A binder at this site had to cover aromatic side chains, which suit greasy partners, while also satisfying the glutamates, arginine and backbone groups among them, which are costly to strip of water. The target was an ADP ribosyltransferase domain-containing protein from an unclassified Rotaria.

Target sequence: MMEIDFIISIGFFIRDLHKHIVKSHKEQYVEQVHTKPFTVYRGQGMSKAAFDQMQKTQGELLPFNNFLSTSMHSQVSLNFARETMESSDLIGILFVMKIDPSISLTPFADTRNVSYFEGEEEILFAMHSIFRIGSMKQINGNNRLWQIDLILYQ

The starting design, a helical minibinder of 73 residues: SEAEFERNLMDLFKKIKEGIDEVKKRGPVTLSDGLDILTKVADADPKYKDVATFLYEQFSYSEILKLAIAMNQ

The predicted pose of the binder on its target:
């Protein structure tokens, strides 16, 4: 399989997913009055170099260039962050993300009703979501496992 | 080396999907099941280390699982 064919396949998948997020966001959040702020979670890895740079840029903007899968529950996201730390040289990161639907321009959708996985409480953000970096702290004093608070940027 | 990376990436996705399918025979697949499959498959062979690290830095586990499913339909 050619690398170009792989990229094209992902592109078609991403385009269809984006359309569904935009439609669902309108139905779930734009047409609803008085939607309250909420918190979602995401676990992933980060290189030591990228982490050190992020620490220097606390308070600045952090873009996510891909679709951004998040969860309403922290435990599996934390478990993934921990597994990433244990199985690689990466820093394990738990992003704690504060979302205010009333001021957001980025489409996102609750996708739990269409999830392949039982019990998933997923909030899926469109590509190019941007967040402001808030507080950063170690989890249980582990210098390779960090909580990073993010606030969705309007 | 680019071709080897791509082959290992696609082979990893295939093995993740096979693991998901095996669990699904016994009932619904939870996110914890998916995470367990991902880590076990990725850790099973050193040839996956570079592609797994690439995925872990770019994606959350649920995104990796969904990519594996999508690329093997």
């Amino acid at each position: 399989m050619m690398e170009i064919d792989f990229i094209i396949s992902i592109g078609f998948f991403i385009r269809d997913l984006h359309k569904h997020i935009v439609k669902s966001h309108k139905e779930q959040y734009v047409e609803q009055v008085h939607t309250k702020p909420f918190t979602v979670y995401r676990g992933q890895g980060m290189s030591k170099a990228a982490f050190d740079q992020m620490q220097k840029t606390q308070g600045e903007l952090l873009p996510f260039n891909n679709f951004l899968s998040t969860s309403m529950h922290s435990q599996v996201s934390l478990n993934f962050a921990r597994e990433t730390m244990e199985s690689s040289d990466l820093i394990g990161i738990l992003f704690v993300m504060k979302i205010d639907p009333s001021i957001s321009l980025t489409p996102f959708a609750d996708t739990r009703n269409v999830s392949y996985f039982e019990g998933e409480e997923e909030i899926l953000f469109a590509m190019h979501s941007i967040f402001r970096i808030g507080s950063m702290k170690q989890i249980n004093g582990n210098n390779r496992l960090w909580q990073i608070d993010l606030i969705l940027y309007q | 080396s680019e071709a080897e990376f791509e082959r290992n990436l696609m082979d990893l996705f295939k093995k993740i999907k096979e693991g998901i399918d095996e669990v699904k025979k016994r009932g619904p697949v939870t996110l914890s099941d998916g995470l367990d499959i991902l880590t076990k498959v990725a850790d099973a062979d050193p040839k996956y280390k570079d592609v797994a690290t690439f995925l872990y830095e770019q994606f959350s586990y649920s995104e990796i699982l969904k990519l594996a499913i999508a690329m093997n339909q």

All structures and binding effects described here were computed, and only experiments could confirm them.

The first trial changed glutamine 58 to phenylalanine in the binder's third helix, where the glutamine grazed target Arg42 and Asn66. Predicted affinity fell. The variant could not be placed reliably on the target, leaving the cause unclear.

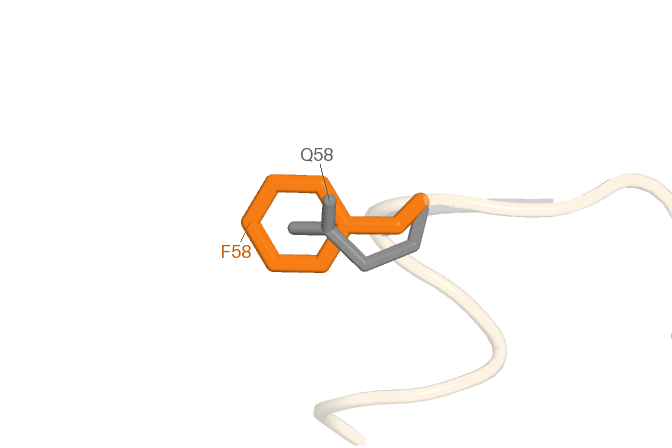
Glutamine 58 to phenylalanine, with the old side chain gray and the new one orange; target residues, blue in close-ups, were too distant to draw here. Dashes in these pictures mark polar contacts in a single prediction; only those that persist from model to model count as bonds in the text.

Valine 29 to isoleucine altered a binder loop residue that lay against target Phe117 and shared a backbone hydrogen bond with Glu118. The modelled interface improved, and the substitution was kept. Isoleucine preserved both contacts and reached target Tyr116, as did binder Lys24. Its extra carbon probably covered more of the aromatic pair.

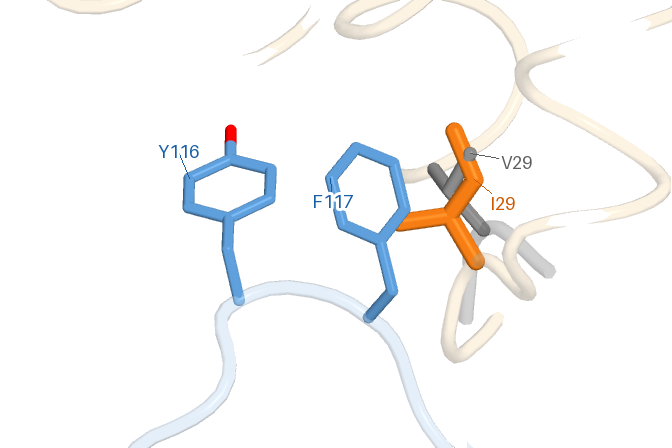
Valine 29 to isoleucine, beside target Tyr116 and Phe117.

In the binder's fourth helix, alanine 70 to phenylalanine enlarged a residue resting on target Phe13. The calculation disfavored it. The ring met only the same partner, perhaps adding bulk where a methyl group sufficed.

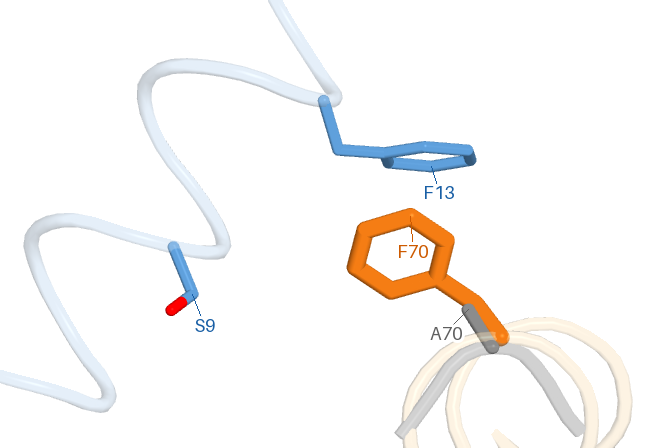
Alanine 70 to phenylalanine, near target Ser9 and Phe13.

Glutamate 2 to leucine, in the binder's first helix, removed a negative charge close to target Glu3. Predicted binding was reduced. Leucine lay against target Met1 and Met2, a seemingly helpful exchange that did not explain the loss.

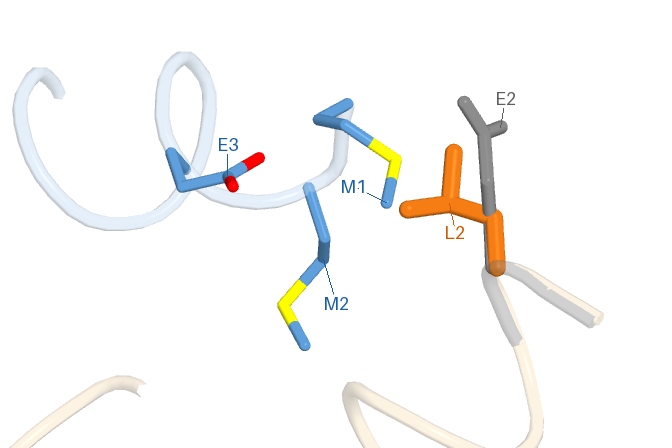
Glutamate 2 to leucine, with target Met1, Met2 and Glu3.

One turn along, glutamate 6 to isoleucine replaced a side chain touching target Met2. Predicted affinity fell sharply. Isoleucine contacted target Met2 and Glu3, and binder Leu67 met target Phe13. A polar residue may be better suited to this end of the target chain.

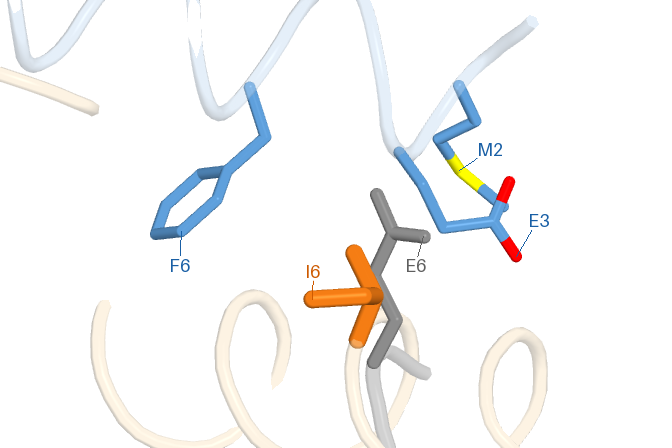
Glutamate 6 to isoleucine, with target Met2, Glu3 and Phe6.

Next came isoleucine 64 to phenylalanine, at a fourth-helix position that only brushed target Phe80. The modelled interface deteriorated badly. No dependable arrangement of the complex emerged, so crowding by the ring was only a guess.

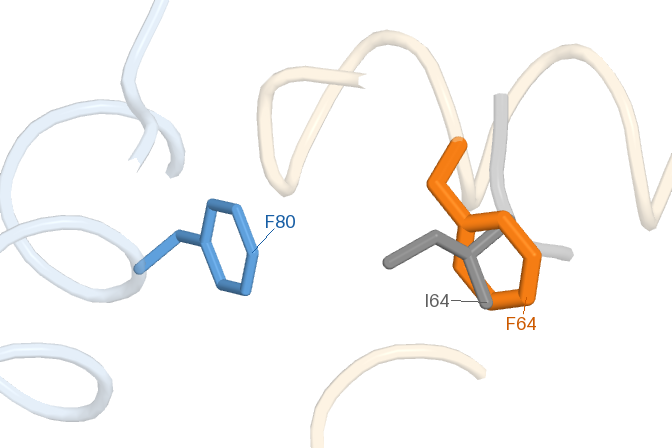
Isoleucine 64 to phenylalanine, overlaid on the earlier pose near target Phe80.

Its neighbour was changed from glutamate 63 to valine. The glutamate formed a salt bridge with target Arg42 and sat against Ser69, hydrogen bonding to its backbone. Predicted affinity was lower. Valine merely skimmed target Phe13, Leu17, Phe67 and Leu124, and the binder shifted, gaining some contacts but losing packing at target Asn79, Glu83 and Tyr116. The carboxylate had probably helped fix the binder's position.

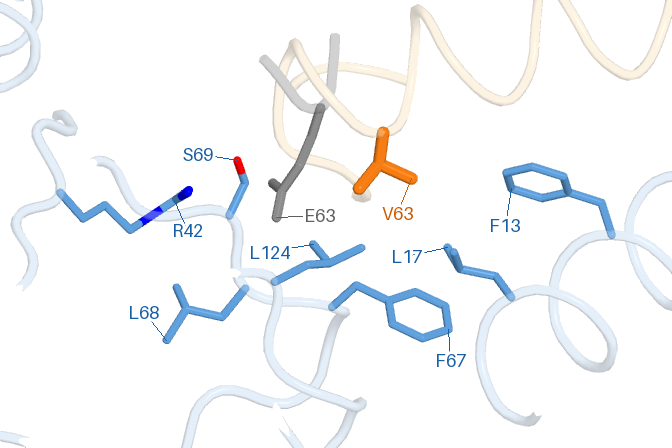
Glutamate 63 to valine, among target residues including Phe13, Arg42, Phe67 and Ser69.

In the binder's second helix, leucine 35 to tryptophan replaced a residue lying across target Asn79 and Phe80. It was strongly disfavored by the calculation. Tryptophan touched target Phe80 and hydrogen bonded to Glu83, but binder Thr39, Tyr56 and Tyr61 parted from target Glu83, Phe80 and Val76, respectively. The large ring apparently displaced its neighbours.

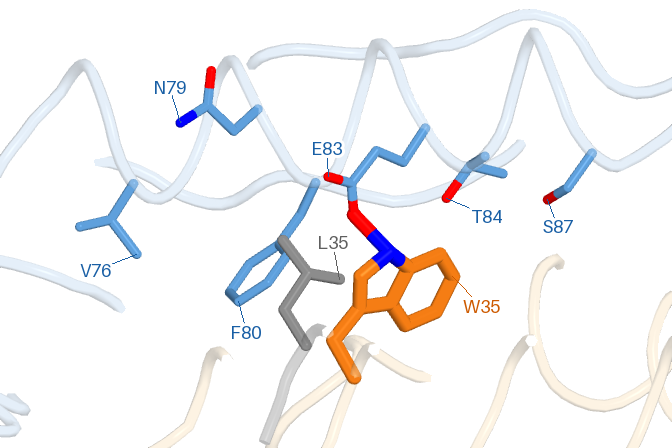
Leucine 35 to tryptophan, with target residues including Asn79, Phe80 and Glu83.

Farther along that helix, aspartate 43 to arginine reversed the charge of a residue in faint contact with target Ser87. Predicted affinity rose, and this became the best design so far. Arginine formed salt bridges with target Glu83 and Glu86, while binder Leu35 reached target Val76. A long, positive side chain likely complemented this acidic stretch of helix.

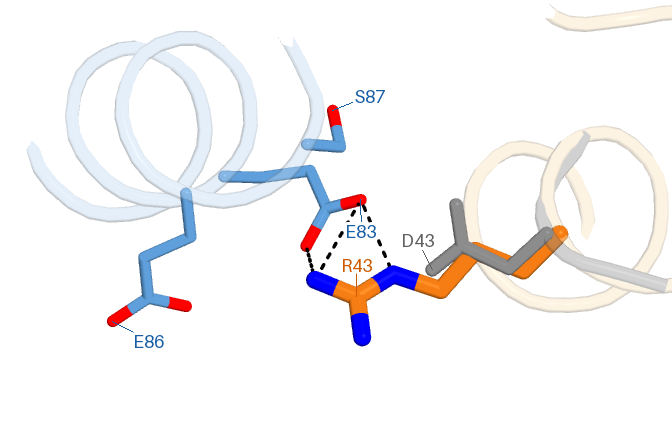
Aspartate 43 to arginine, with target Glu83, Glu86 and Ser87.

Leucine 55 to lysine changed a third-helix residue that had no lasting contact with the target. Predicted binding was greatly reduced. The complex could not be modelled with confidence; possibly the leucine supported the binder's own fold.

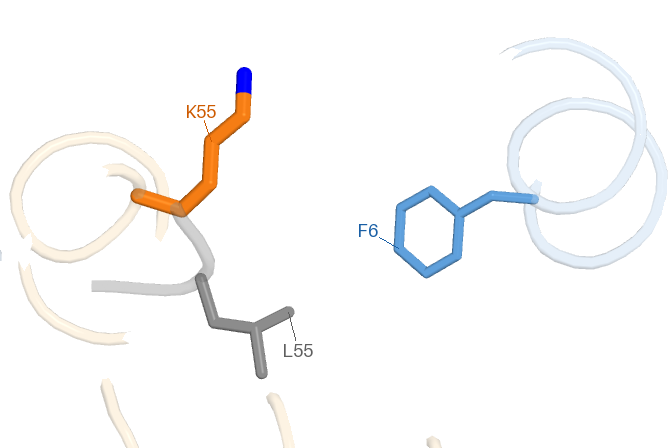
Leucine 55 to lysine, overlaid on the earlier pose with target Phe6.

Isoleucine 29 to phenylalanine revisited the loop residue covering target Tyr116 and Phe117. The modelled interface deteriorated. The ring kept target Phe117 and the backbone bond to Glu118 but lost Tyr116, and losses elsewhere included the salt bridge from binder Lys66 to target Glu120. The position seemed to suit a branched chain a little larger than valine better than a flat ring.

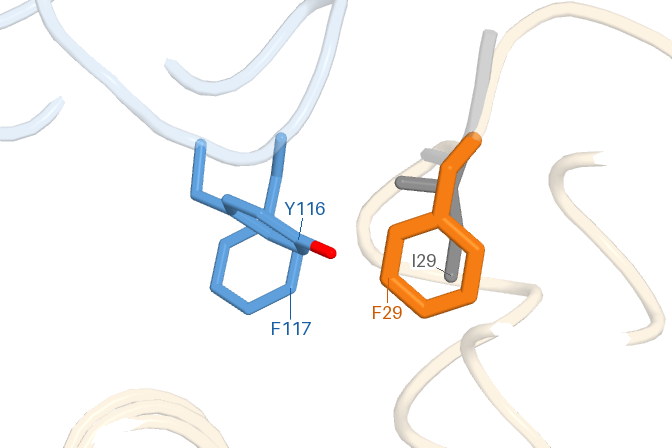
Isoleucine 29 to phenylalanine, beside target Tyr116 and Phe117.

Glutamate 6 to isoleucine was tried again, now with binder Arg43 present and the glutamate still against target Met2. Predicted affinity was lower, though by less than before. Isoleucine touched only target Glu3, presumably a poor partner for a hydrocarbon.

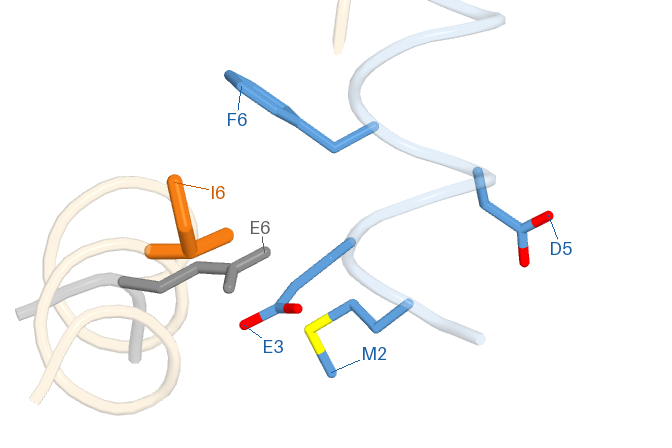
Glutamate 6 to isoleucine, with target Met2, Glu3, Asp5 and Phe6.

Tyrosine 61 to phenylalanine removed the hydroxyl from a fourth-helix ring resting on target Val76 and Phe80. Predicted binding was essentially unchanged, and tyrosine stayed. Both contacts survived, with a few changes elsewhere, suggesting that the hydroxyl mattered little.

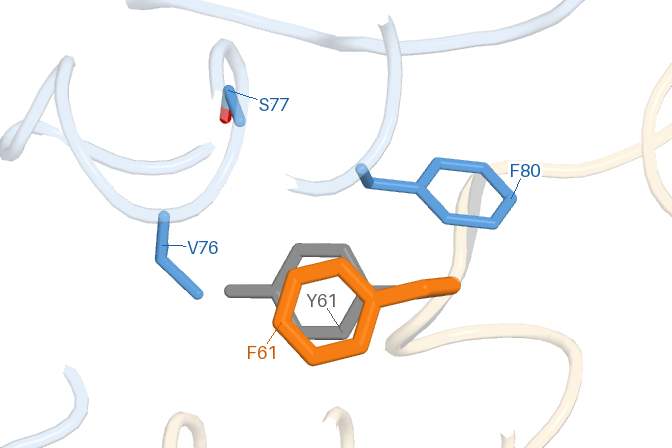
Tyrosine 61 to phenylalanine, with target Val76, Ser77 and Phe80.

Tyrosine 61 to tryptophan offered those same target residues a larger ring. Predicted affinity fell. Tryptophan added target Ser77, but binder Glu57 lost a hydrogen bond to target Ser47, and binder Lys66 left target Phe117. The bulk may have disturbed the fit elsewhere.

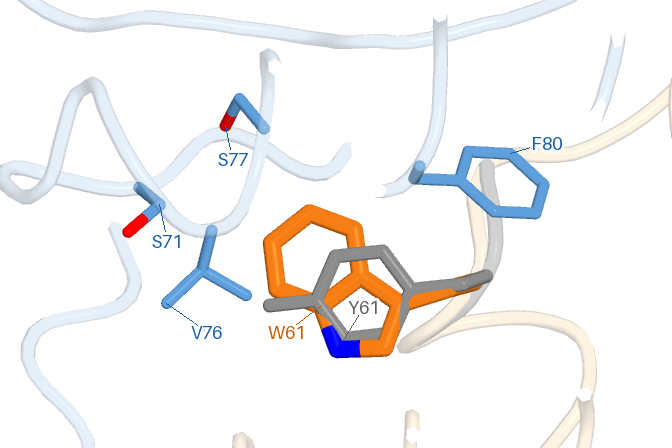
Tyrosine 61 to tryptophan, near target Val76, Ser77 and Phe80.

Tyrosine 61 to leucine exchanged the ring on target Val76 and Phe80 for a smaller aliphatic chain. The modelled interface improved greatly, and the substitution was carried forward. Leucine touched only target Phe80, while binder Leu31 took up target Val76 and binder Leu35 traded Val76 for target Glu83. Binder Ser62 moved its hydrogen bond from target Ser69 to Glu120. Across the variants here, less bulk probably let the surrounding helices settle better.

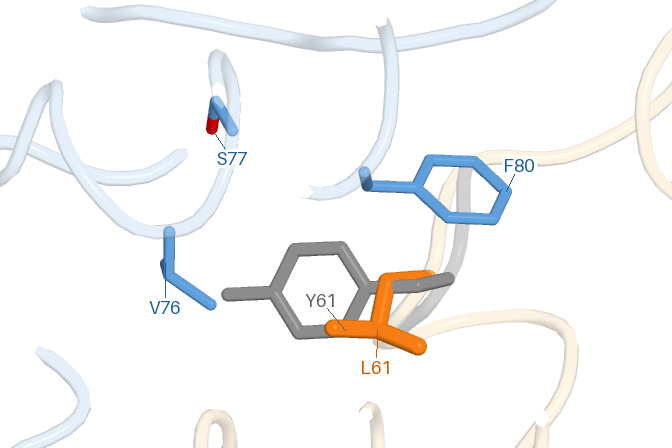
Tyrosine 61 to leucine, beside target Val76, Ser77 and Phe80.

Leucine 35 to lysine put a charge on a binder residue now touching target Asn79, Phe80 and Glu83. Predicted affinity was far lower. Lysine retained only Asn79, and binder Arg43 lost its salt bridge to target Glu86. Together with the tryptophan trial, this suggested a need for a medium-sized hydrophobic residue, despite the nearby acids.

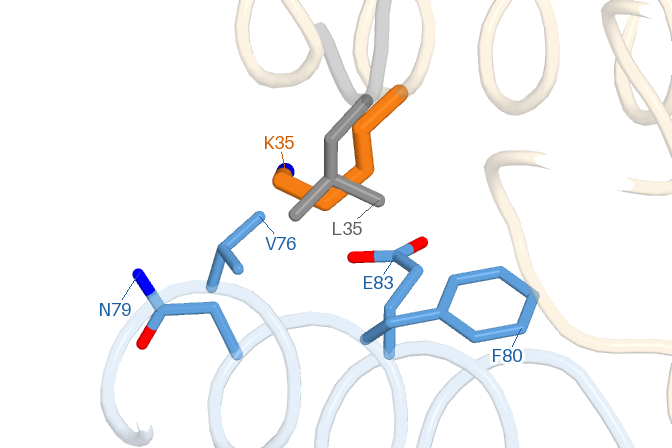
Leucine 35 to lysine, with target Val76, Asn79, Phe80 and Glu83.

In the third helix, tyrosine 56 to isoleucine replaced a residue that lay against target Phe80 and Thr84 and shared a backbone hydrogen bond with Gly45. The calculation strongly disfavored it. Isoleucine kept these partners and added target Leu90, but binder Ile64 left target Phe80 and binder Arg43 lost target Glu86. The broad ring may have supported the surrounding packing.

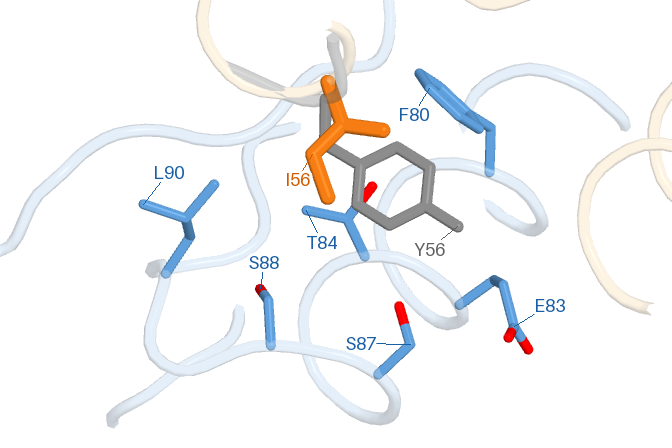
Tyrosine 56 to isoleucine, among target residues including Phe80, Thr84 and Leu90.

Next door was glutamate 57 to arginine. The glutamate touched target Leu90 and made hydrogen bonds to the backbone of Ser47 and, through its own backbone, to target Gln44. Predicted affinity held about level, so glutamate was retained. Arginine lost only the Ser47 bond, suggesting that charge mattered little here.

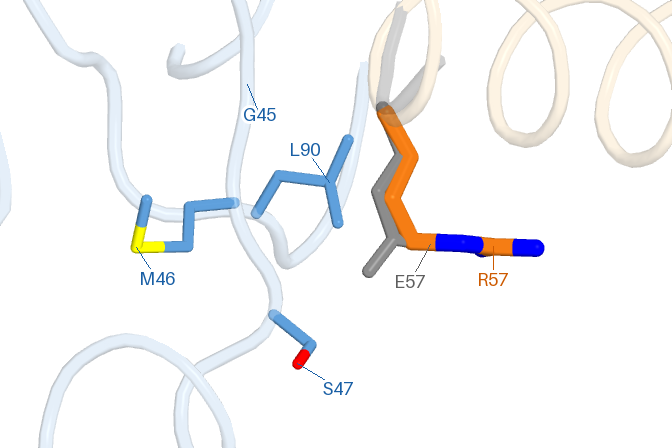
Glutamate 57 to arginine, with target Gly45, Met46, Ser47 and Leu90.

The best design overall combined valine 29 to isoleucine, aspartate 43 to arginine and tyrosine 61 to leucine. Its predicted binding was much improved over the start, and its interface was modelled with confidence.

Final sequence: SEAEFERNLMDLFKKIKEGIDEVKKRGPITLSDGLDILTKVARADPKYKDVATFLYEQFSLSEILKLAIAMNQ

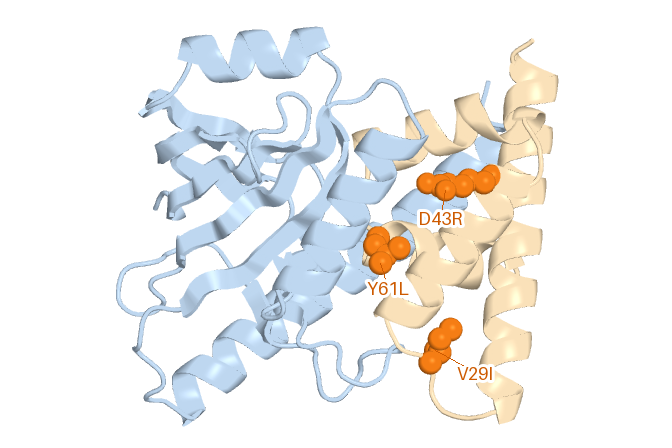
The final complex, with the target pale blue, the binder pale orange and the substituted side chains as orange spheres.

The predictions favored medium-sized aliphatic side chains over the target's aromatic patches: binder Ile29 on target Tyr116 and Phe117, and binder Leu35 and Leu61 on target Phe80, where binder position 56 was better left as tyrosine. They also favored matched charges, with binder Arg43 facing target Glu83 and Glu86 and binder Glu63 facing target Arg42. Binder Lys66, never varied, paired with target Glu120 and Glu122, and backbone hydrogen bonds to target Gly45 and Glu118 persisted in the final model.

On the binder, the calculations argued against phenylalanine at 29, 58, 64 or 70, tryptophan at 35 or 61, lysine at 35 or 55, and the hydrophobic replacements tried for glutamates 2, 6 and 63. They tended to favor a side chain that fitted with its neighbours over one that simply touched more of the target.